# Minibinder mutations against P53 and DNA damage-regulated protein 1

The target is P53 and DNA damage-regulated protein 1, from Actinomadura.

Target sequence: MTPGKVPNPKYQELEQLLRRLKRDADIVERALDKPVRRMDSRQVWVSDKGGAATVFERELIDQRRRLRAAMRKLVESTEQTLHRTPKEVDPIEAGLNG

Starting binder sequence: MTKKEKLIALIEDLAEGIIKVLRIMGGVGNGELADDALNKVSVLANLSKSSLNNIEEDVKDDPELMEVVERTRKILNDEIDEATRKIKATMQ

Predicted starting complex, target first:
């Protein structure tokens, strides 16, 4: 601990948030897997009308990819913010970062 | 399972997945990330609307399936509104 400095509560909050976001990213990765698997089995929504089920499945898979990418970006942004955040700060700054 | 029952299960699994992500975004709890979280809620709102509209076109003539679609739309819209409210609260 640098003399005259205290742990930065903002750094501590970001560390806790990052750990939670990493667990949540695992959930997001799998969140649409069940509906995609139902479409892949071809047991749901069998229609002869212009391949409507195929269009829906393609859109669902695209949205799953977008959500996965979006969550990874959120984790990365949080990591970058954490790395730029000082671990220790002056006591005045620690009280004013609320 | 019948075709109808399988489609109901698809709708329920879709909603479950969307709700899980909506609740994650609503629970971020950090005002610096609020704009990013709102953007993700907007993506989920578009997915919800697009998916249910596509299903609705195929089930319009079946009152039971239409009831499931409409109930699910209400639930997802309520979850979107709640996630949005929670995120906006972190900005204040």
């Amino acid at each position: 601990m640098t003399p005259g400095k205290v742990p930065n509560p903002k750094y501590q909050e970001l560390e806790q948030l990052l750990r939670r976001l990493k667990r949540d990213a695992d959930i997001v990765e799998r969140a649409l897997d069940k509906p995609v698997r139902r479409m892949d089995s071809r047991q749901v929504w069998v229609s002869d009308k212009g391949g409507a089920a195929t269009v829906f499945e393609r859109e669902l898979i695209d949205q799953r990819r977008r959500l996965r990418a979006a969550m990874r970006k959120l984790v990365e942004s949080t990591e970058q913010t954490l790395h730029r955040t000082p671990k220790e700060v002056d006591p005045i700054e620690a009280g004013l970062n609320g | 399972m019948t075709k109808k029952e399988k489609l109901i299960a698809l709708i329920e699994d879709l909603a479950e997945g969307i709700i899980k992500v909506l609740r994650i975004m609503g629970g971020v709890g950090n005002g610096e990330l609020a704009d990013d979280a709102l953007n993700k809620v907007s993506v989920l709102a578009n997915l919800s609307k697009s998916s249910l509209n596509n299903i609705e076109e195929d089930v319009k003539d079946d009152p039971e399936l239409m009831e499931v679609v409409e109930r699910t739309r209400k639930i997802l819209n309520d979850e979107i509104d709640e996630a949005t409210r929670k995120i906006k609260a972190t900005m204040q």

All structures and outcomes below are computed predictions, untested by experiment.

1. What does V43I, in the binder's second helix, do to the starting design? Predicted binding is stronger, and this variant becomes the parent sequence. Valine only grazes target Q63, whereas isoleucine, one carbon larger, rests against target L67. Better hydrophobic contact probably explains the gain, though contacts elsewhere also shift.

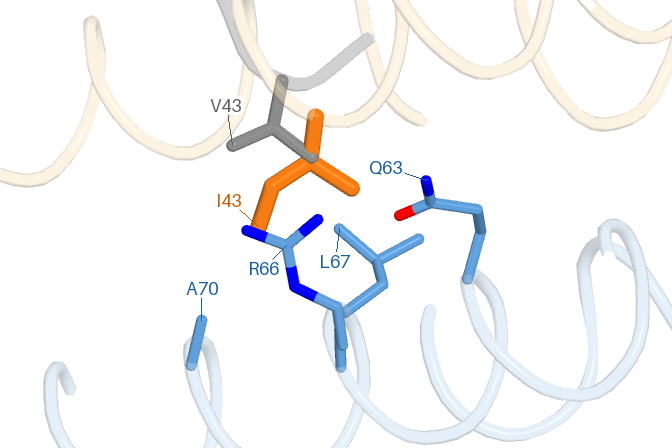
V43I, with the old side chain in gray, the new one in orange, and target Q63, R66, L67 and A70 in blue. In every panel, a dashed line is a polar contact in that particular model; the description keeps to bonds found in a majority of the models.

2. How does the parent sequence respond to A9M in the first helix and S51A in the second? Predicted affinity decreases, so neither is kept. Methionine meets target R38 more fully than alanine does, and binder position 51 stays against target F56. Binder L10 and L14, however, both lose contact with F56, a possible cost that cannot be assigned to either mutation.

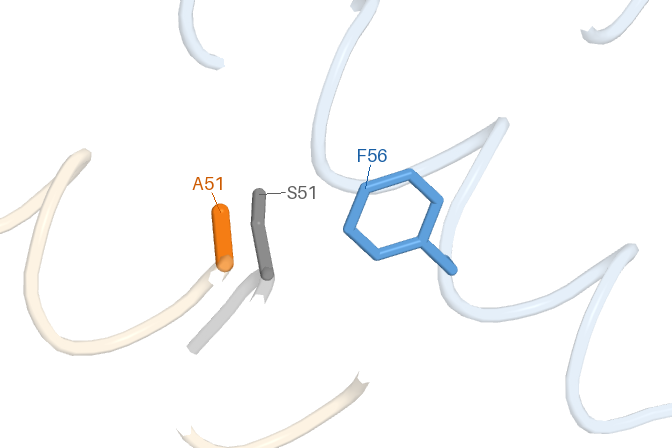
S51A beside target F56.

3. What happens when G27Q, in the first helix, accompanies I43S? Predicted binding is weaker, and the parent sequence stands. Like glycine, the glutamine only brushes target R20. The small, polar serine gives up isoleucine's contact with target L67, which plausibly contributes, although this round does not separate the two mutations.

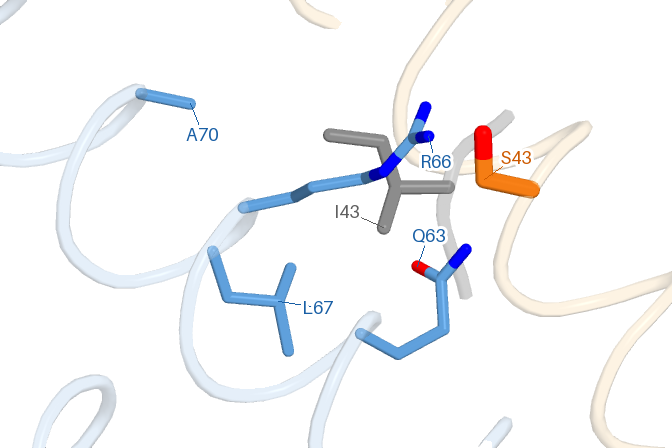
I43S with target Q63, R66, L67 and A70.

4. What follows from L10W and G17L, both in the first helix? The pair lowers predicted affinity and is dropped. Binder L10 nestles among target P35, R38, M39, V44, W45 and F56, while tryptophan meets M39, F56 and L60. The new leucine leans on target A31, and the whole binder shifts, suggesting that the added bulk does not fit the original arrangement.

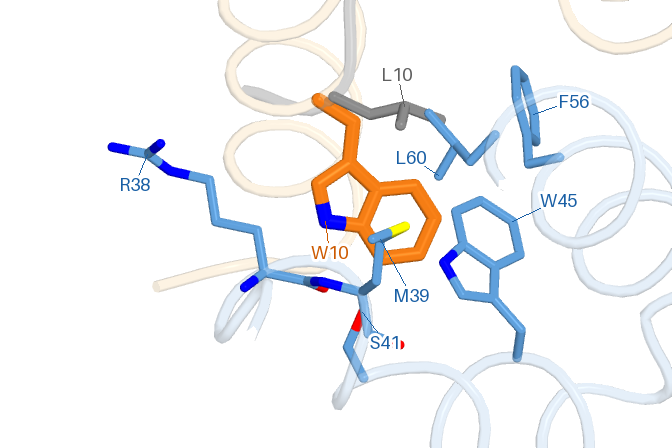
L10W, with the old binder laid onto the new pose, near target R38, M39, W45, F56 and L60.

5. How does D13Y, in the first helix, fare alone? Binding is predicted to be weaker, so aspartate stays. It forms a salt bridge with target R38, whereas tyrosine lies against target K34 and P35. A neutral ring cannot replace that charge pairing, which is the likely reason for the loss.

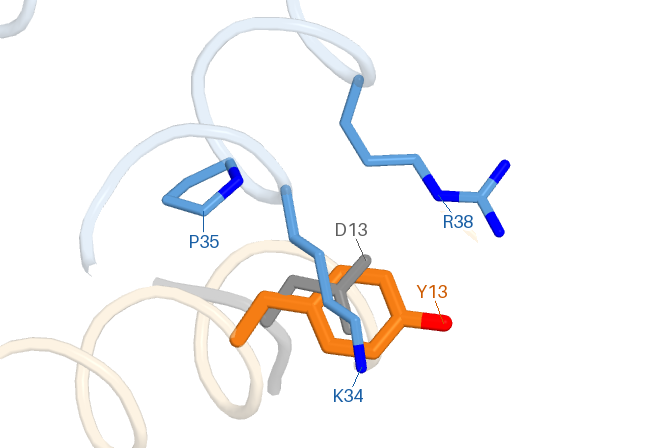
D13Y with target K34, P35 and R38.

6. What is the effect of K3D in the first helix with K60Q in a loop? Predicted affinity is about the same, and the parent sequence is retained. Binder K3 skims target V44, and binder K60 lies near the similarly charged target K49. Neither replacement makes a lasting contact, so these positions appear peripheral.

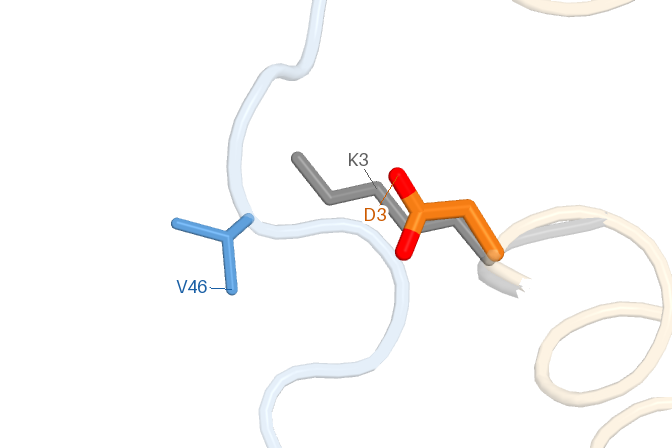
K3D near target V46.

7. What if L10W is paired with N54Y, in the second helix? Predicted binding weakens, and both are discarded. Tryptophan hydrogen-bonds to the backbone of target P35 but lacks leucine's contact with W45. Tyrosine keeps target F56 and trades V55 for V46 and A52. Binder D13 also stops resting against target R38. Crowding at position 10 would fit both rounds with L10W, but neither isolates it.

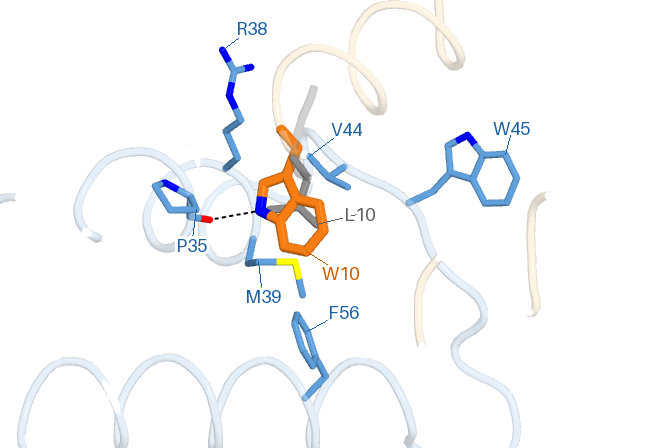
L10W among target P35, R38, M39, V44, W45 and F56.

8. Where do I24T in the first helix and D36L in the second lead? Affinity is predicted to decrease, leaving the parent sequence in place. Binder I24 touches target D24 and I27, while the smaller, more polar threonine reaches only D24. Binder position 36 meets target L74 either way, so the lost I27 contact is a plausible but unproven cause.

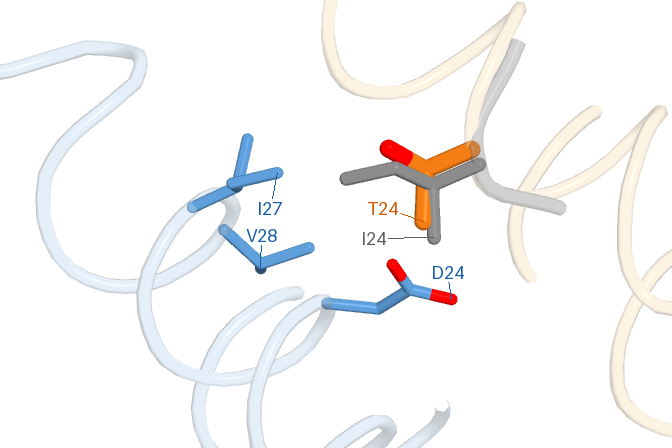
I24T with target D24, I27 and V28.

9. What does D58A do in the second helix? Predicted binding is essentially unchanged, and the mutation is not adopted. Aspartate hydrogen-bonds to target W45 and S47; alanine loses both bonds but still lies against W45. Those bonds may add little, perhaps because water can satisfy the same groups.

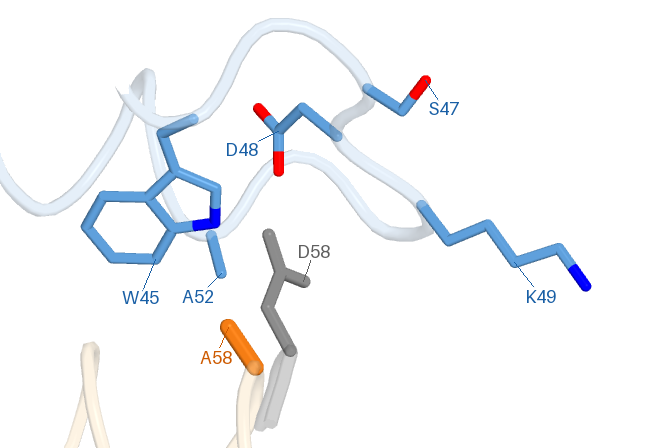
D58A near target W45, S47, D48, K49 and A52.

10. How do G27Q and N54F perform together? They give weaker predicted binding and are set aside. Binder Q27 makes a backbone hydrogen bond to target R20, and phenylalanine touches target V55 and F56, as asparagine does. These local contacts do not explain the result, though binder L10 and L14 again lose touch with target F56.

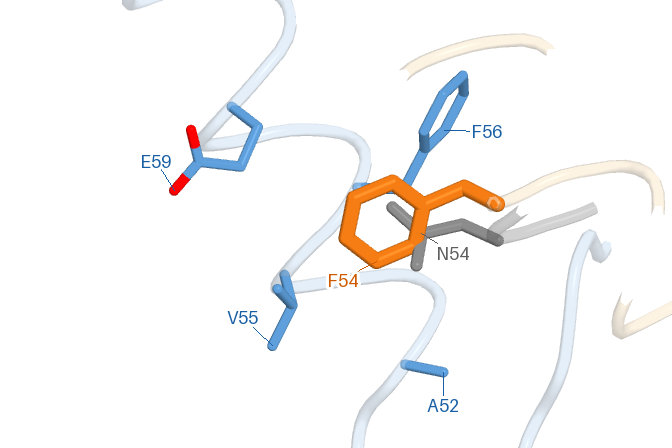
N54F with target A52, V55, F56 and E59.

11. What comes of I18M, in the first helix? Predicted affinity holds roughly steady, and isoleucine remains. The longer, flexible methionine settles against target L32, which isoleucine scarcely reaches. Losses elsewhere, including the contacts of binder L33 and K40 with target L74, may offset this.

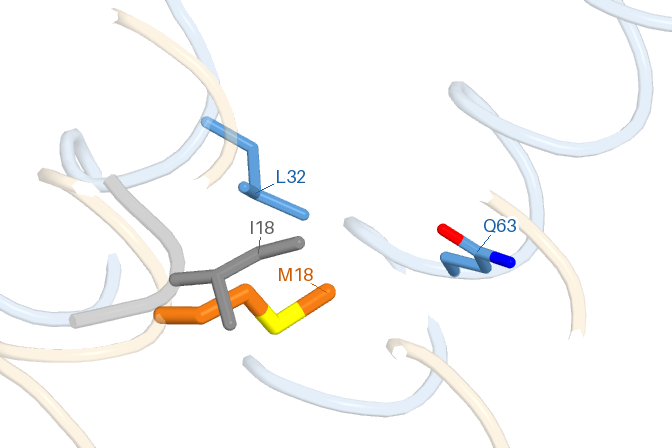
I18M beside target L32 and Q63.

12. How does the second helix take D36K with I55A? There is little change in predicted binding, and the parent sequence carries on. Lysine touches target L74 just as aspartate does, despite the reversed charge. Alanine gives up most of isoleucine's contact with target W45 and F56, suggesting that a large side chain is dispensable there, at least in this pairing.

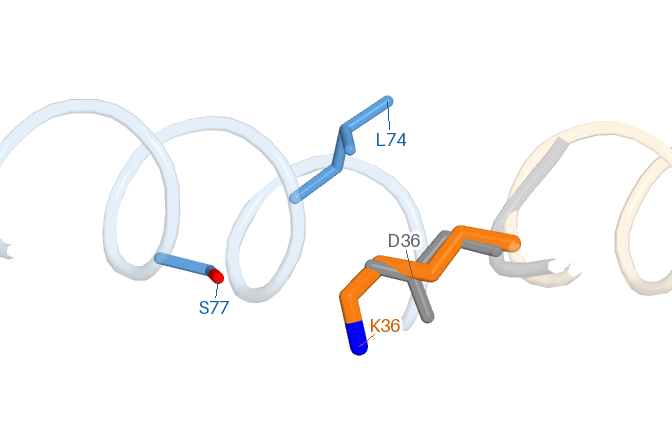
D36K with target L74 and S77.

13. What results from I43Q together with K60L? Predicted affinity decreases, and neither goes forward. Glutamine leaves target L67 and only brushes Q63 and R66, while the leucine in the binder's loop finds no stable partner. As in round 3, the result fits a preference for a hydrophobic residue at position 43 without isolating it.

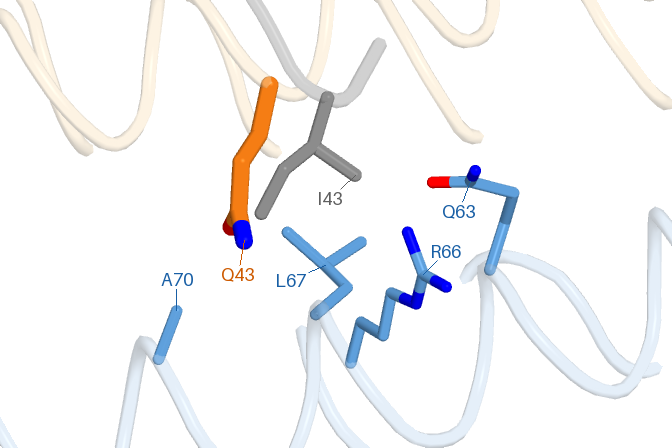
I43Q near target Q63, R66, L67 and A70.

14. What about V28D in the first helix with I55K in the second? Predicted binding is far weaker, so the pair is rejected. Binder position 28 keeps its backbone hydrogen bond to target R20, and lysine retains target F56 but loses W45. Since alanine is tolerated at position 55, lost contact alone seems insufficient. Placing charge near hydrophobic surface may be costly at either site.

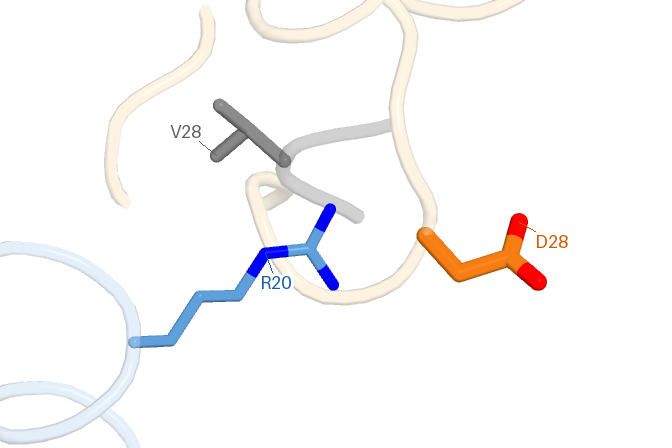
V28D beside target R20, with the old binder laid onto the new pose.

15. How does A9E compare with the parent sequence? Predicted affinity is much the same, so alanine stays. Glutamate turns a glancing contact with target R38 into a salt bridge. That arginine already pairs with binder D13, so a second acidic partner may have little to add.

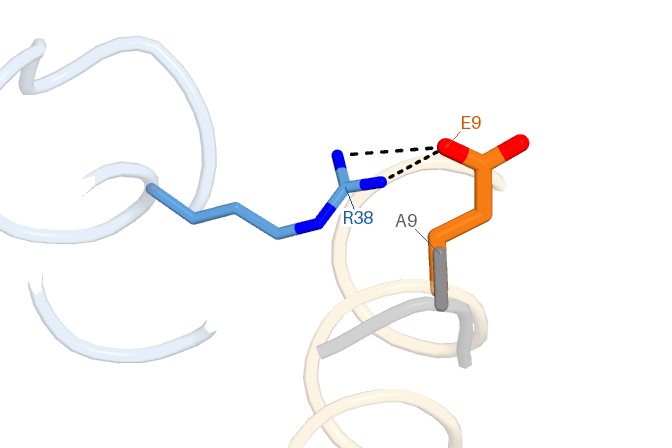
A9E beside target R38.

16. What do K40Y and N54D, both in the second helix, bring? Predicted binding is stronger, and both join the parent sequence. Tyrosine keeps lysine's contacts with target L67, A70 and M71, loses L74, and hydrogen-bonds to the backbone of L67 instead of A70. Aspartate stays against target F56 but sits near the like-charged E59. An aromatic ring may suit the hydrophobic patch better than lysine, though neither mutation is tested alone.

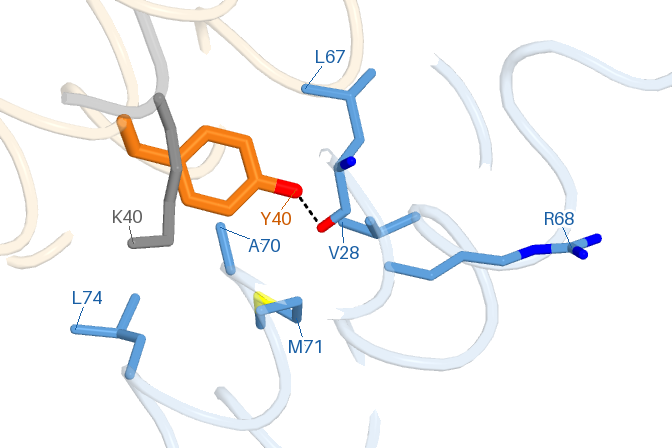
K40Y with target V28, L67, R68, A70, M71 and L74.

The best design overall carries V43I, K40Y and N54D. Its interface is modelled with confidence, and its predicted binding is far stronger than that of the start.

Final binder sequence: MTKKEKLIALIEDLAEGIIKVLRIMGGVGNGELADDALNYVSILANLSKSSLNDIEEDVKDDPELMEVVERTRKILNDEIDEATRKIKATMQ

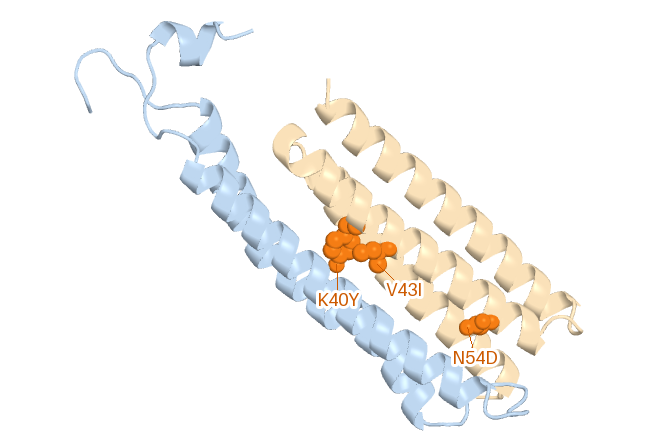
The final complex, with the target in pale blue, the binder in pale orange, and side chains that differ from the start as orange spheres.

Against this target, the predictions favor hydrophobic cover for the patch around L67. Binder position 43 does best with isoleucine among the residues tried, and Y40 is favored when accompanied by D54. On the binder's first helix, they favor an acidic residue at position 13 to pair with target R38. Paired mutations also suggest keeping leucine at position 10, among target P35, M39, V44 and W45, and isoleucine at position 24, against target I27.

The predictions disfavor tyrosine at binder position 13 and, most sharply, V28D combined with I55K. Variants with polar residues at position 43, tryptophan at 10, glutamine at 27 or aromatic rings at 54 also have weaker predicted binding, though each carries a second mutation. An added contact is no guarantee of a gain: neither a second salt bridge to target R38 nor a methionine reaching target L32 appreciably increases predicted affinity.